A nanobody against a bacterial response regulatory domain-containing protein

The target was a bacterial response regulatory domain-containing protein: MSKLLIVDDEVAILEALTDILSVEGYDVATAANGAEGLAHVGKNRPDLILLDLMMPVMDGQEMLRRLKDDASLRAIPVVVMSAGRVTKAELQGSRFLAKPFELDDLLNTVTAELQKASAAQEP

The starting nanobody, numbered sequentially along its chain, was: QLQLVESGGGLVQAGGSMRLSCAASGFTVIYGMGWHRQAPGKQRELVAKILRHRTEYDDSVKGRFTISRDNTKNTVYLQMNSLKVEDTAVYYCAAFALSRRTLREYWGQGTQVTVSS

Here is the predicted structure of the unmutated complex.
């Protein structure tokens, strides 16, 4: 069962995505900010992270930077969620999912990123 | 089809009370509802919101306004007490909801609240 971590400061989004993704068979955890998100990653490594970059005080961008800078964590696929424009530099190679999003776009993106990450790992 | 319908606005004297209602229809799942307001010449601001397990209030209305909901009717209420002239604004209902497989925030048309001195 794939483990997902959702990081977003909007509780309604955390509740909605937990409901949607749990119905699809994922094990879903949530964090309301980047510090909580990084603590969760250190305690229980997720298979994929859904991350809002537009959290206050650049918190999402700082979390993404720390994930990519750590050799033990940079292999975790990150899907960046945003309502605004995000530059390629801000994404740091992460997949982008625009808000508002269709359920099919969300579900297909999660599936594709998990499959890509699984294929990149050596037996 | 998809509707957020506000009611209950109008004219009230300072110190008075008013109750707003917002009825939601046509949504698949509603994750949260709330009220925002926009005074003349001001930006729209959050007043109160109600989620599955919590409520949130702007500091300027704490202790005076109460948000509540009737889950059987998909209706949210804003009880406004001890009204002040500065509470004069258009009040908008908002819902964060799933409809037609899209997850987004939806807005009502607004209802005018005018507090006279």
């Amino acid at each position: 069962m794939s483990k997902l971590l959702i990081v977003d400061d909007e509780v309604a989004i955390l509740e909605a995505l937990t409901d949607i993704l749990s119905v699809e068979g994922y094990d879903v955890a949530t964090a309301a900010n980047g510090a909580e998100g990084l603590a969760h990653v250190g305690k229980n490594r997720p298979d994929l992270i859904l991350l809002d970059l537009m959290m206050p005080v650049m918190d999402g961008q700082e979390m993404l930077r720390r994930l990519k800078d750590d050799a033990s964590l940079r292999a975790i696929p990150v899907v960046v969620m945003s309502a605004g424009r995000v530059t390629k530099a801000e994404l740091q190679g992460s997949r982008f999912l625009a808000k508002p999003f269709e359920l099919d776009d969300l579900l297909n993106t999660v599936t594709a990123e998990l499959q890509k990450a699984s294929a990149a790992q050596e037996p | 089809q998809l509707q957020l319908v506000e009611s209950g606005g109008g004219l009230v004297q300072a110190g008075g009370s008013m109750r707003l209602s917002c009825a939601a229809s046509g949504f698949t799942v509603i994750y949260g509802m709330g009220w925002h307001r926009q005074a003349p010449g001001k930006q729209r601001e959050l007043v109160a919101k109600i989620l599955r397990h919590r409520t949130e209030y702007d500091d300027s209305v704490k202790g005076r306004f109460t948000i509540s909901r009737d889950n059987t009717k998909n209706t949210v209420y804003l009880q406004m007490n001890s009204l002040k002239v500065e509470d004069t604004a258009v009040y908008y209902c908002a819902a964060f909801a799933l409809s037609r497989r899209t997850l987004r925030e939806y807005w009502g048309q607004g209802t005018q609240v005018t507090v006279s001195s």

All structures and outcomes here were computed, not measured.

H53F+T102V against the starting design was a tie in predicted binding. Binder residue 53 only grazed target Glu15 before and after, while Val102 gave up threonine's hydrogen bond to target Glu102 for faint contacts. The starting design remained the current lead.

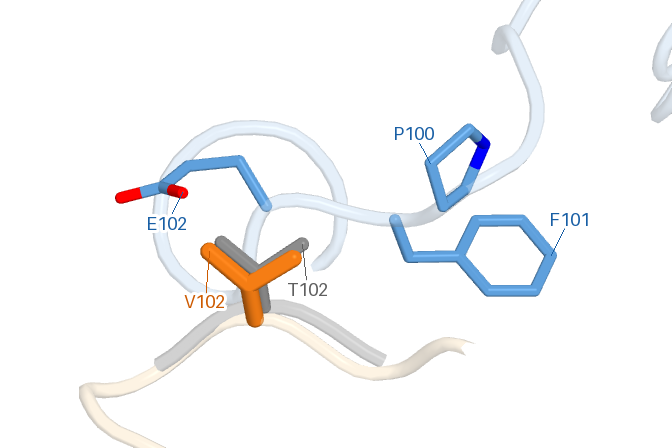
T102V is shown beside target Pro100, Phe101 and Glu102, with the old side chain gray, the new one orange and target residues blue. Each close-up shows one of several predicted models, with close polar atoms joined by dashes; the description keeps to bonds found in a majority of the models.

With L51S swapped in, the nanobody was predicted to be a stronger binder, and this variant became the current lead. In the binder's CDR2 loop, Leu51 had rested against target Val11; serine instead hydrogen-bonded to target Glu15. The backbone of binder His53 also gained a bond to Glu15, and binder Lys49 a salt bridge to target Glu10. The smaller side chain probably let the loop settle against these acidic residues.

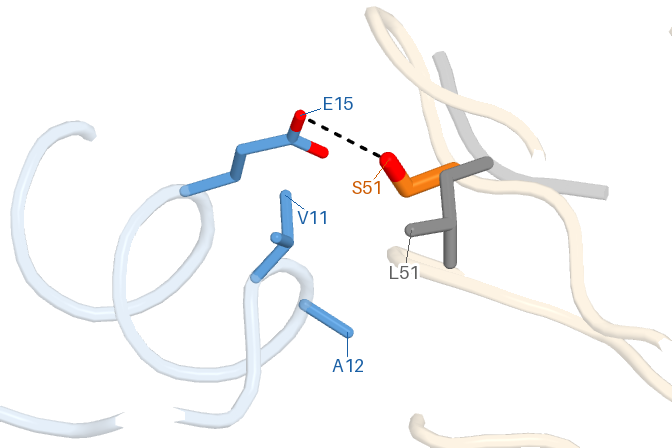
L51S is shown with target Val11, Ala12 and Glu15.

T102Y was expected to leave the binder holding the target far less tightly. In CDR3, threonine's hydrogen bond to target Glu102 gave way to a ring lying against that residue. Since the valine variant had lost the same bond without evident cost, bulk was the likelier problem.

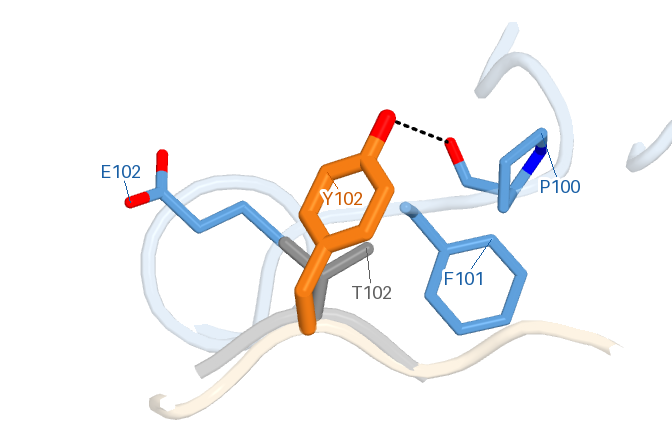
T102Y is shown with target Pro100, Phe101 and Glu102.

Computed against the current lead, Y31G+H53G was strongly negative for binding. Binder Tyr31, in CDR1, had covered target Ala16 and Asp19, and binder His53 had leaned on target Glu15. With both side chains removed, the nanobody could not be placed reliably.

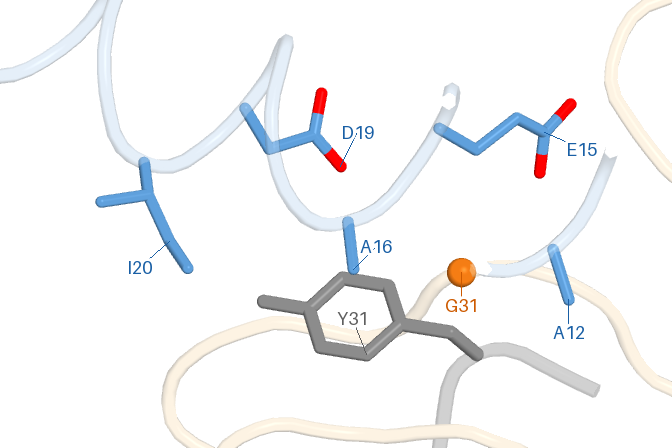
Y31G is shown with target Ala16, Asp19 and their neighbours.

Introduced into the current lead, Y31L+S51H produced a large predicted loss in binding. It removed the ring that had met target Ala16 and Asp19 and the hydroxyl that had bonded to target Glu15. No dependable model of the complex emerged, and the two effects could not be separated.

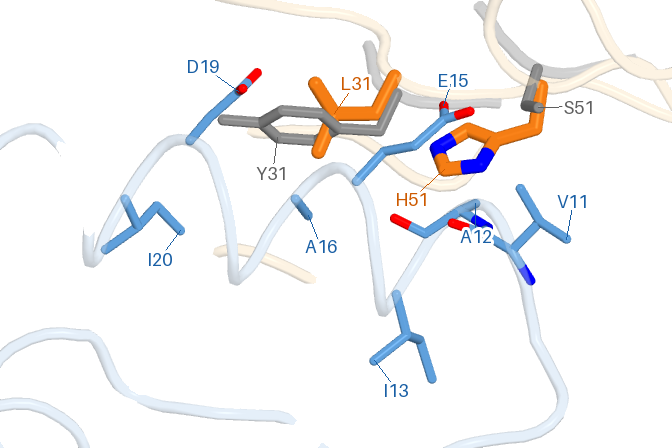
Y31L+S51H is laid onto the earlier design's pose, near target Val11, Glu15, Ala16 and Asp19.

In the T102I variant, modelled binding was about as strong as in the current lead, which was retained. Isoleucine lay against target Glu102 without hydrogen-bonding to it. Threonine, valine and isoleucine all branch at the beta carbon, suggesting that this compact shape mattered more than the hydroxyl.

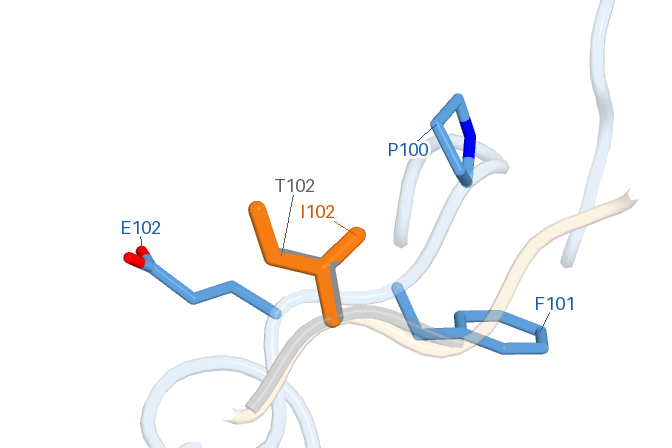
T102I is shown with target Pro100, Phe101 and Glu102.

R52H+H53I against the current lead was a predicted draw and was not adopted. Binder residue 52 lost its salt bridge to target Asp19 but added a hydrogen bond to target Glu15, while Ile53 reached target Val11. The loop's backbone bonds to Glu15 survived, and binder Tyr31 gained a hydrogen bond to Asp19, so gains may have offset the loss.

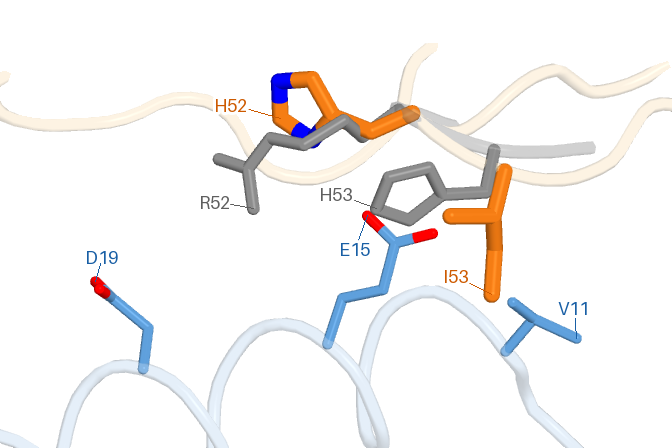
R52H+H53I is shown with target Val11, Glu15 and Asp19.

With Y31L+L103M swapped in, the nanobody ended up a much weaker binder in the prediction. Binder Leu103 had nestled against target Ala16 and Phe101, pairing backbones with the latter. The new arrangement was too uncertain to interpret, and methionine could not be judged apart from the loss of binder Tyr31.

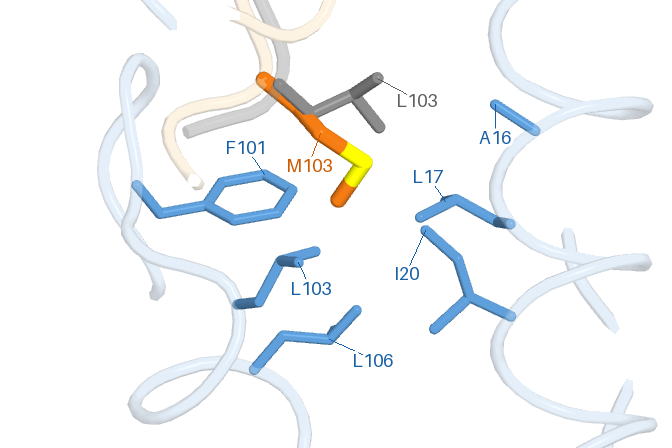
L103M is shown with target Ala16, Leu17, Ile20 and Phe101.

Y31G+T102I was predicted to leave the binder far more loosely attached, with no trustworthy placement on the target. Because T102I alone had been neutral, the likely cause was stripping away the binder ring that had covered target Ala16 and Asp19.

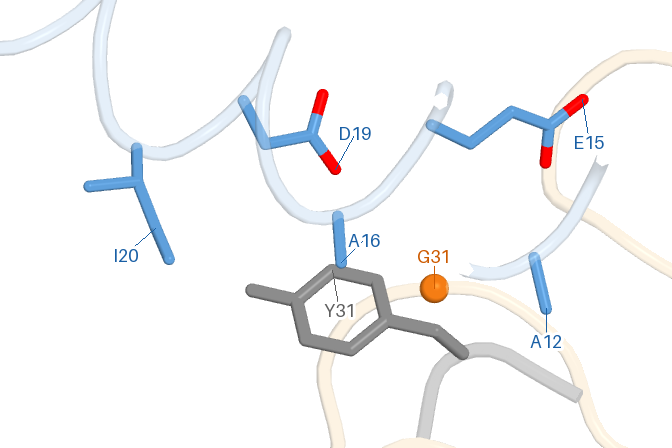
Y31G is shown with target Glu15, Ala16, Asp19 and Ile20.

Computed against the current lead, S51H+R54Y was negative for binding. Binder Tyr54 touched target Val11 much as arginine had. Binder His51 pressed on target Val11 and Ala12 instead of bonding to Glu15, and the backbones of binder Arg52 and His53 lost that glutamate too. A larger residue 51 may have displaced the loop.

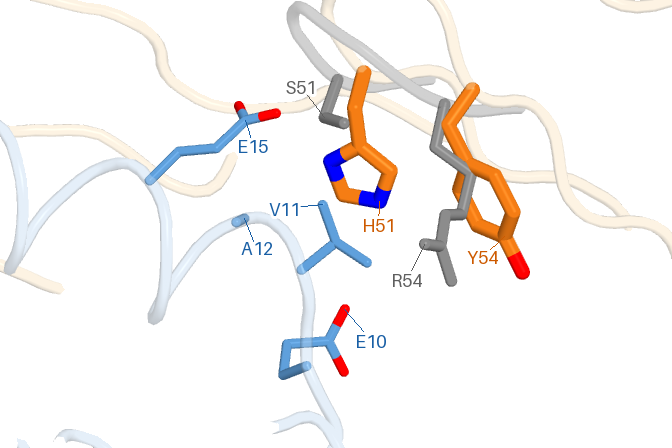
S51H+R54Y is shown with target Glu10, Val11, Ala12 and Glu15.

Introduced into the current lead, L98V produced a steep fall in predicted binding. Binder Leu98, in CDR3, had made hydrophobic contact with target Leu103, which the shorter valine scarcely reached. The hydrogen bond from binder Thr102 to target Glu102 also disappeared. Hydrophobic character apparently did not suffice without leucine's reach.

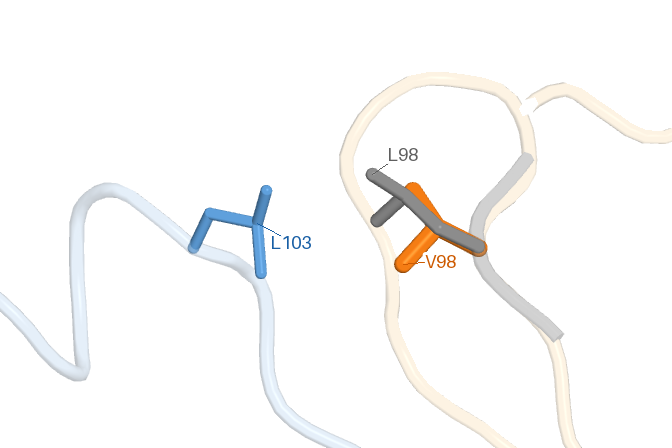
L98V is shown with target Leu103.

In the K49Y+L103F variant, the modelled association was far weaker than in the current lead. Binder Tyr49 traded the salt bridge with target Glu10 for contact with Val11 and Ala12 and a hydrogen bond to Glu15. Binder Phe103 kept leucine's contacts and added target Ile13. Elsewhere, the CDR2 backbone lost its bonds to Glu15, binder Arg101 no longer rested on target Leu103, and binder Glu105 came near the like-charged Glu10. These disturbances seemingly outweighed the added packing, though neither substitution could be singled out.

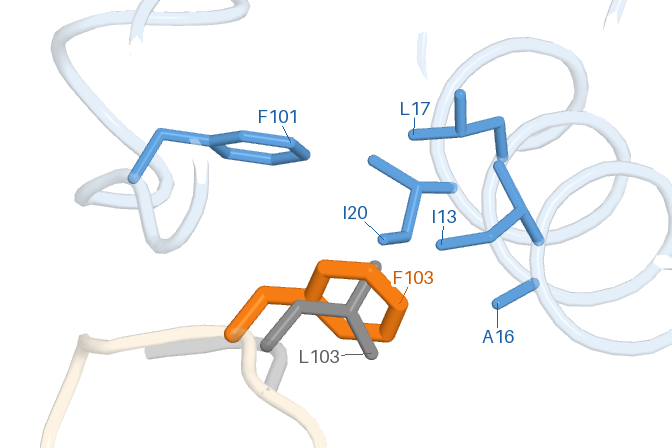
L103F is shown with target Ile13, Ala16 and Phe101.

Y31I+T102I against the current lead gave a large predicted advantage to the lead, and the variant's position on the target was unresolved. With T102I tolerated alone, the inference was that an aliphatic residue 31 could not replace the binder's aromatic ring over target Ala16 and Asp19.

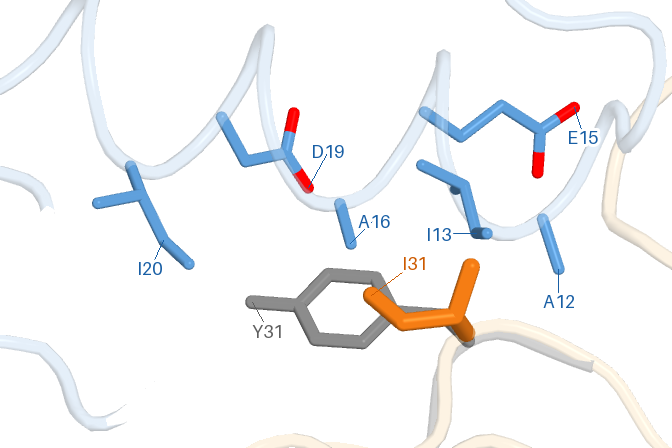
Y31I is laid onto the earlier design's pose, near target Ala16, Asp19 and Ile20.

Swapping in R54L+R101Y made a much weaker predicted binder. Binder Leu54 preserved the contact with target Val11. Binder Tyr101 kept the backbone bond to target Leu103 but lost arginine's packing there and its salt bridge to target Asp104. The missing charge pair was a plausible cause, although the backbone bond from binder His53 to target Glu15 also went, and neither substitution was tested alone.

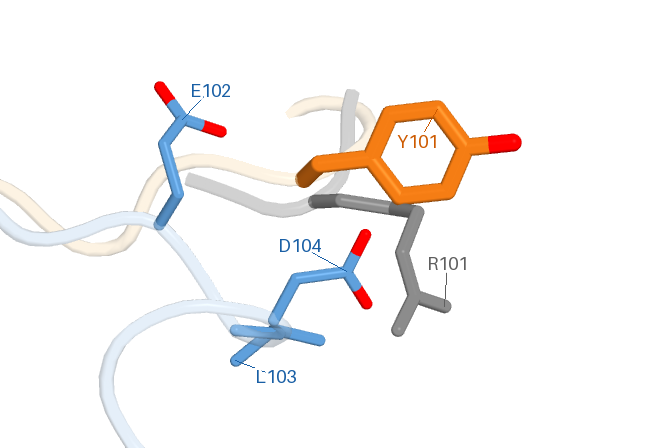
R101Y is shown with target Glu102, Leu103 and Asp104.

K49N+F96W was expected to leave the nanobody binding less tightly. Binder Phe96, in CDR3, had sat on target Ala12, Ile13 and Ala16; tryptophan left Ala16 and hydrogen-bonded to target Glu10. Binder Asn49 made no lasting contact, and binder Thr102 lost its bond to target Glu102. As with K49Y, the salt bridge vanished and binder Glu105 approached Glu10, suggesting that lysine helped balance the local negative charge.

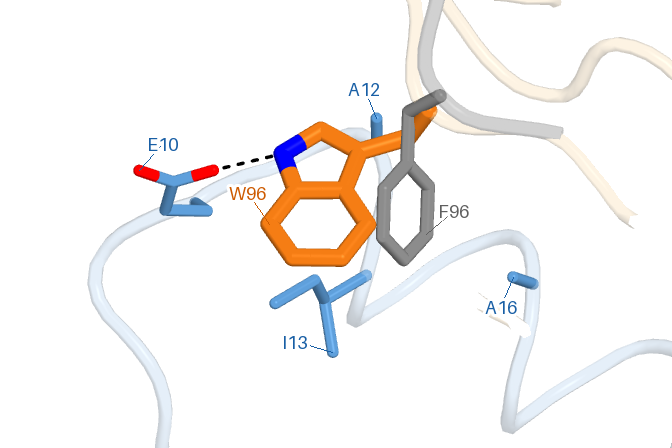
F96W is shown with target Glu10, Ala12, Ile13 and Ala16.

Computed against the current lead, Y31W+R104D was positive for binding, and both substitutions were carried forward. Binder Trp31 still covered target Ala16 and Asp19, extended to Glu15 and Ile20, and hydrogen-bonded to Asp19. Binder residue 104 touched target Pro100 before and after. The broad indole ring, with its hydrogen-bond donor, suited this helix, but its contribution was not isolated from the charge reversal.

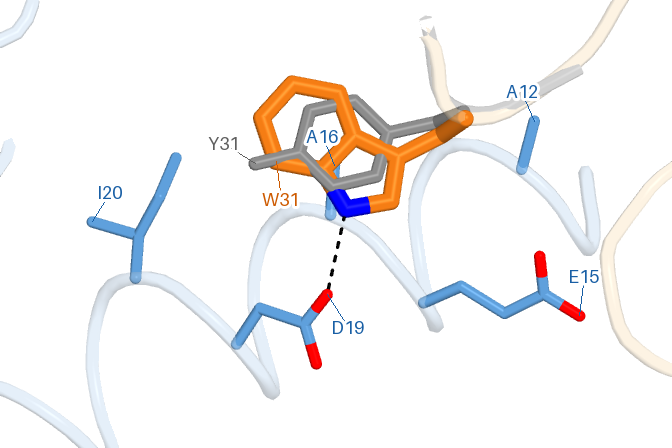
Y31W is shown with target Glu15, Ala16, Asp19 and Ile20.

Introduced into the current lead, H53G+F96Y produced a predicted gain in binding, and the variant took its place. Binder Gly53 gave up side-chain contact with target Glu15 but kept the backbone bond. Binder Tyr96 met target Ala12, Ile13 and Ala16 just as phenylalanine had. These contacts did not explain the improvement.

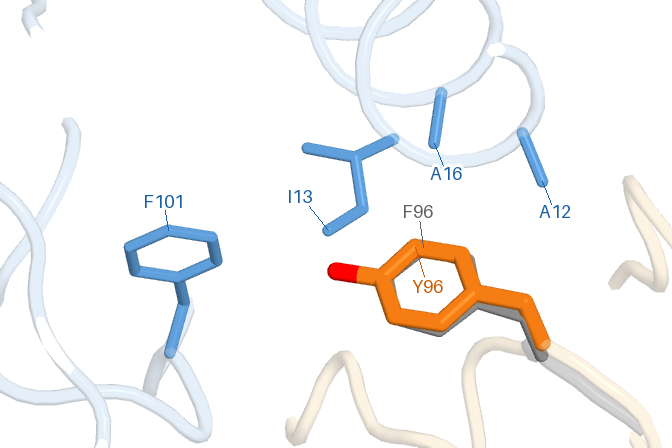
F96Y is shown with target Ala12, Ile13, Ala16 and Phe101.

In the R52S variant, predicted binding was weaker than in the current lead. Binder Arg52 had formed a salt bridge with target Asp19 and a backbone bond to target Glu15; serine offered only hydrogen bonding to Glu15. The charge pair probably helped, although the earlier R52H+H53I tie suggested that other contacts could compensate for it.

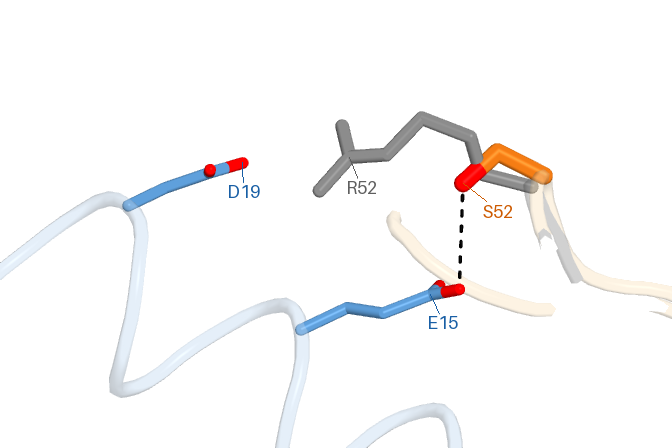
R52S is shown with target Glu15 and Asp19.

S51Q was predicted to leave the binder gripping the target far less tightly. Glutamine kept a hydrogen bond to target Glu15, added others to the backbone of target Val11 and Ala12, and lay against these residues, while binder Arg52 gained a salt bridge to Glu15. Yet the backbones of binder Arg52 and Gly53 released Glu15, and binder Arg54 left Val11. As with histidine, the larger side chain apparently won its own contacts at the expense of the loop's fit.

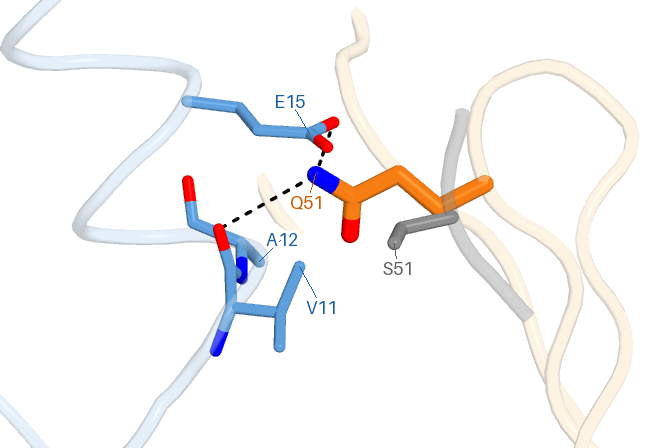
S51Q is shown with target Val11, Ala12 and Glu15.

The best design carried Y31W+L51S+H53G+F96Y+R104D. It was predicted to bind far better than the starting nanobody, with a confidently modelled interface.

Its sequence was: QLQLVESGGGLVQAGGSMRLSCAASGFTVIWGMGWHRQAPGKQRELVAKISRGRTEYDDSVKGRFTISRDNTKNTVYLQMNSLKVEDTAVYYCAAYALSRRTLDEYWGQGTQVTVSS

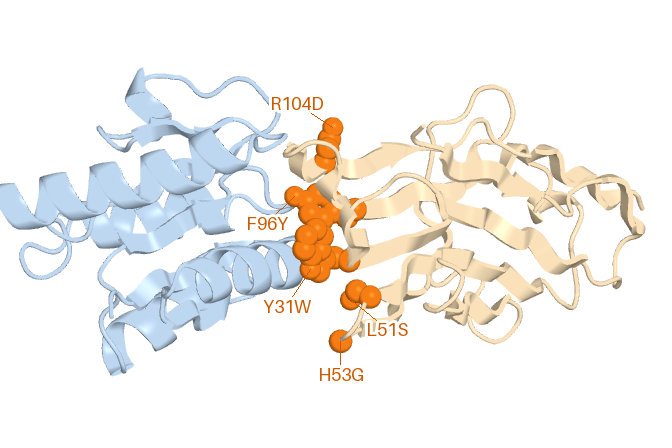
The final complex is shown with the target pale blue, the binder pale orange and the side chains that differ from the start as orange spheres.

Overall, the predictions favored a large aromatic residue at binder position 31, over target Ala16 and Asp19, with tryptophan in the best design. In CDR2 they favored a small, polar serine at 51, with the neighbouring backbone bonded to target Glu15; position 53 needed no side chain. Positive charges at binder 49, 52 and 101 matched target Glu10, Asp19 and Asp104, respectively. In CDR3, the favored arrangement set binder Tyr96 on target Ala12, Ile13 and Ala16, binder Leu98 on target Leu103, and binder Leu103 on target Ala16 and Phe101. A compact, beta-branched residue suited binder 102, whose neighbours paired with the target's backbone.

The predictions disfavored glycine or aliphatic residues at binder 31, larger side chains at 51, a shorter one at 98, tyrosine at 102, and most variants that gave up a salt bridge. Extra contacts did not pay when the CDR2 backbone lost its hold on target Glu15.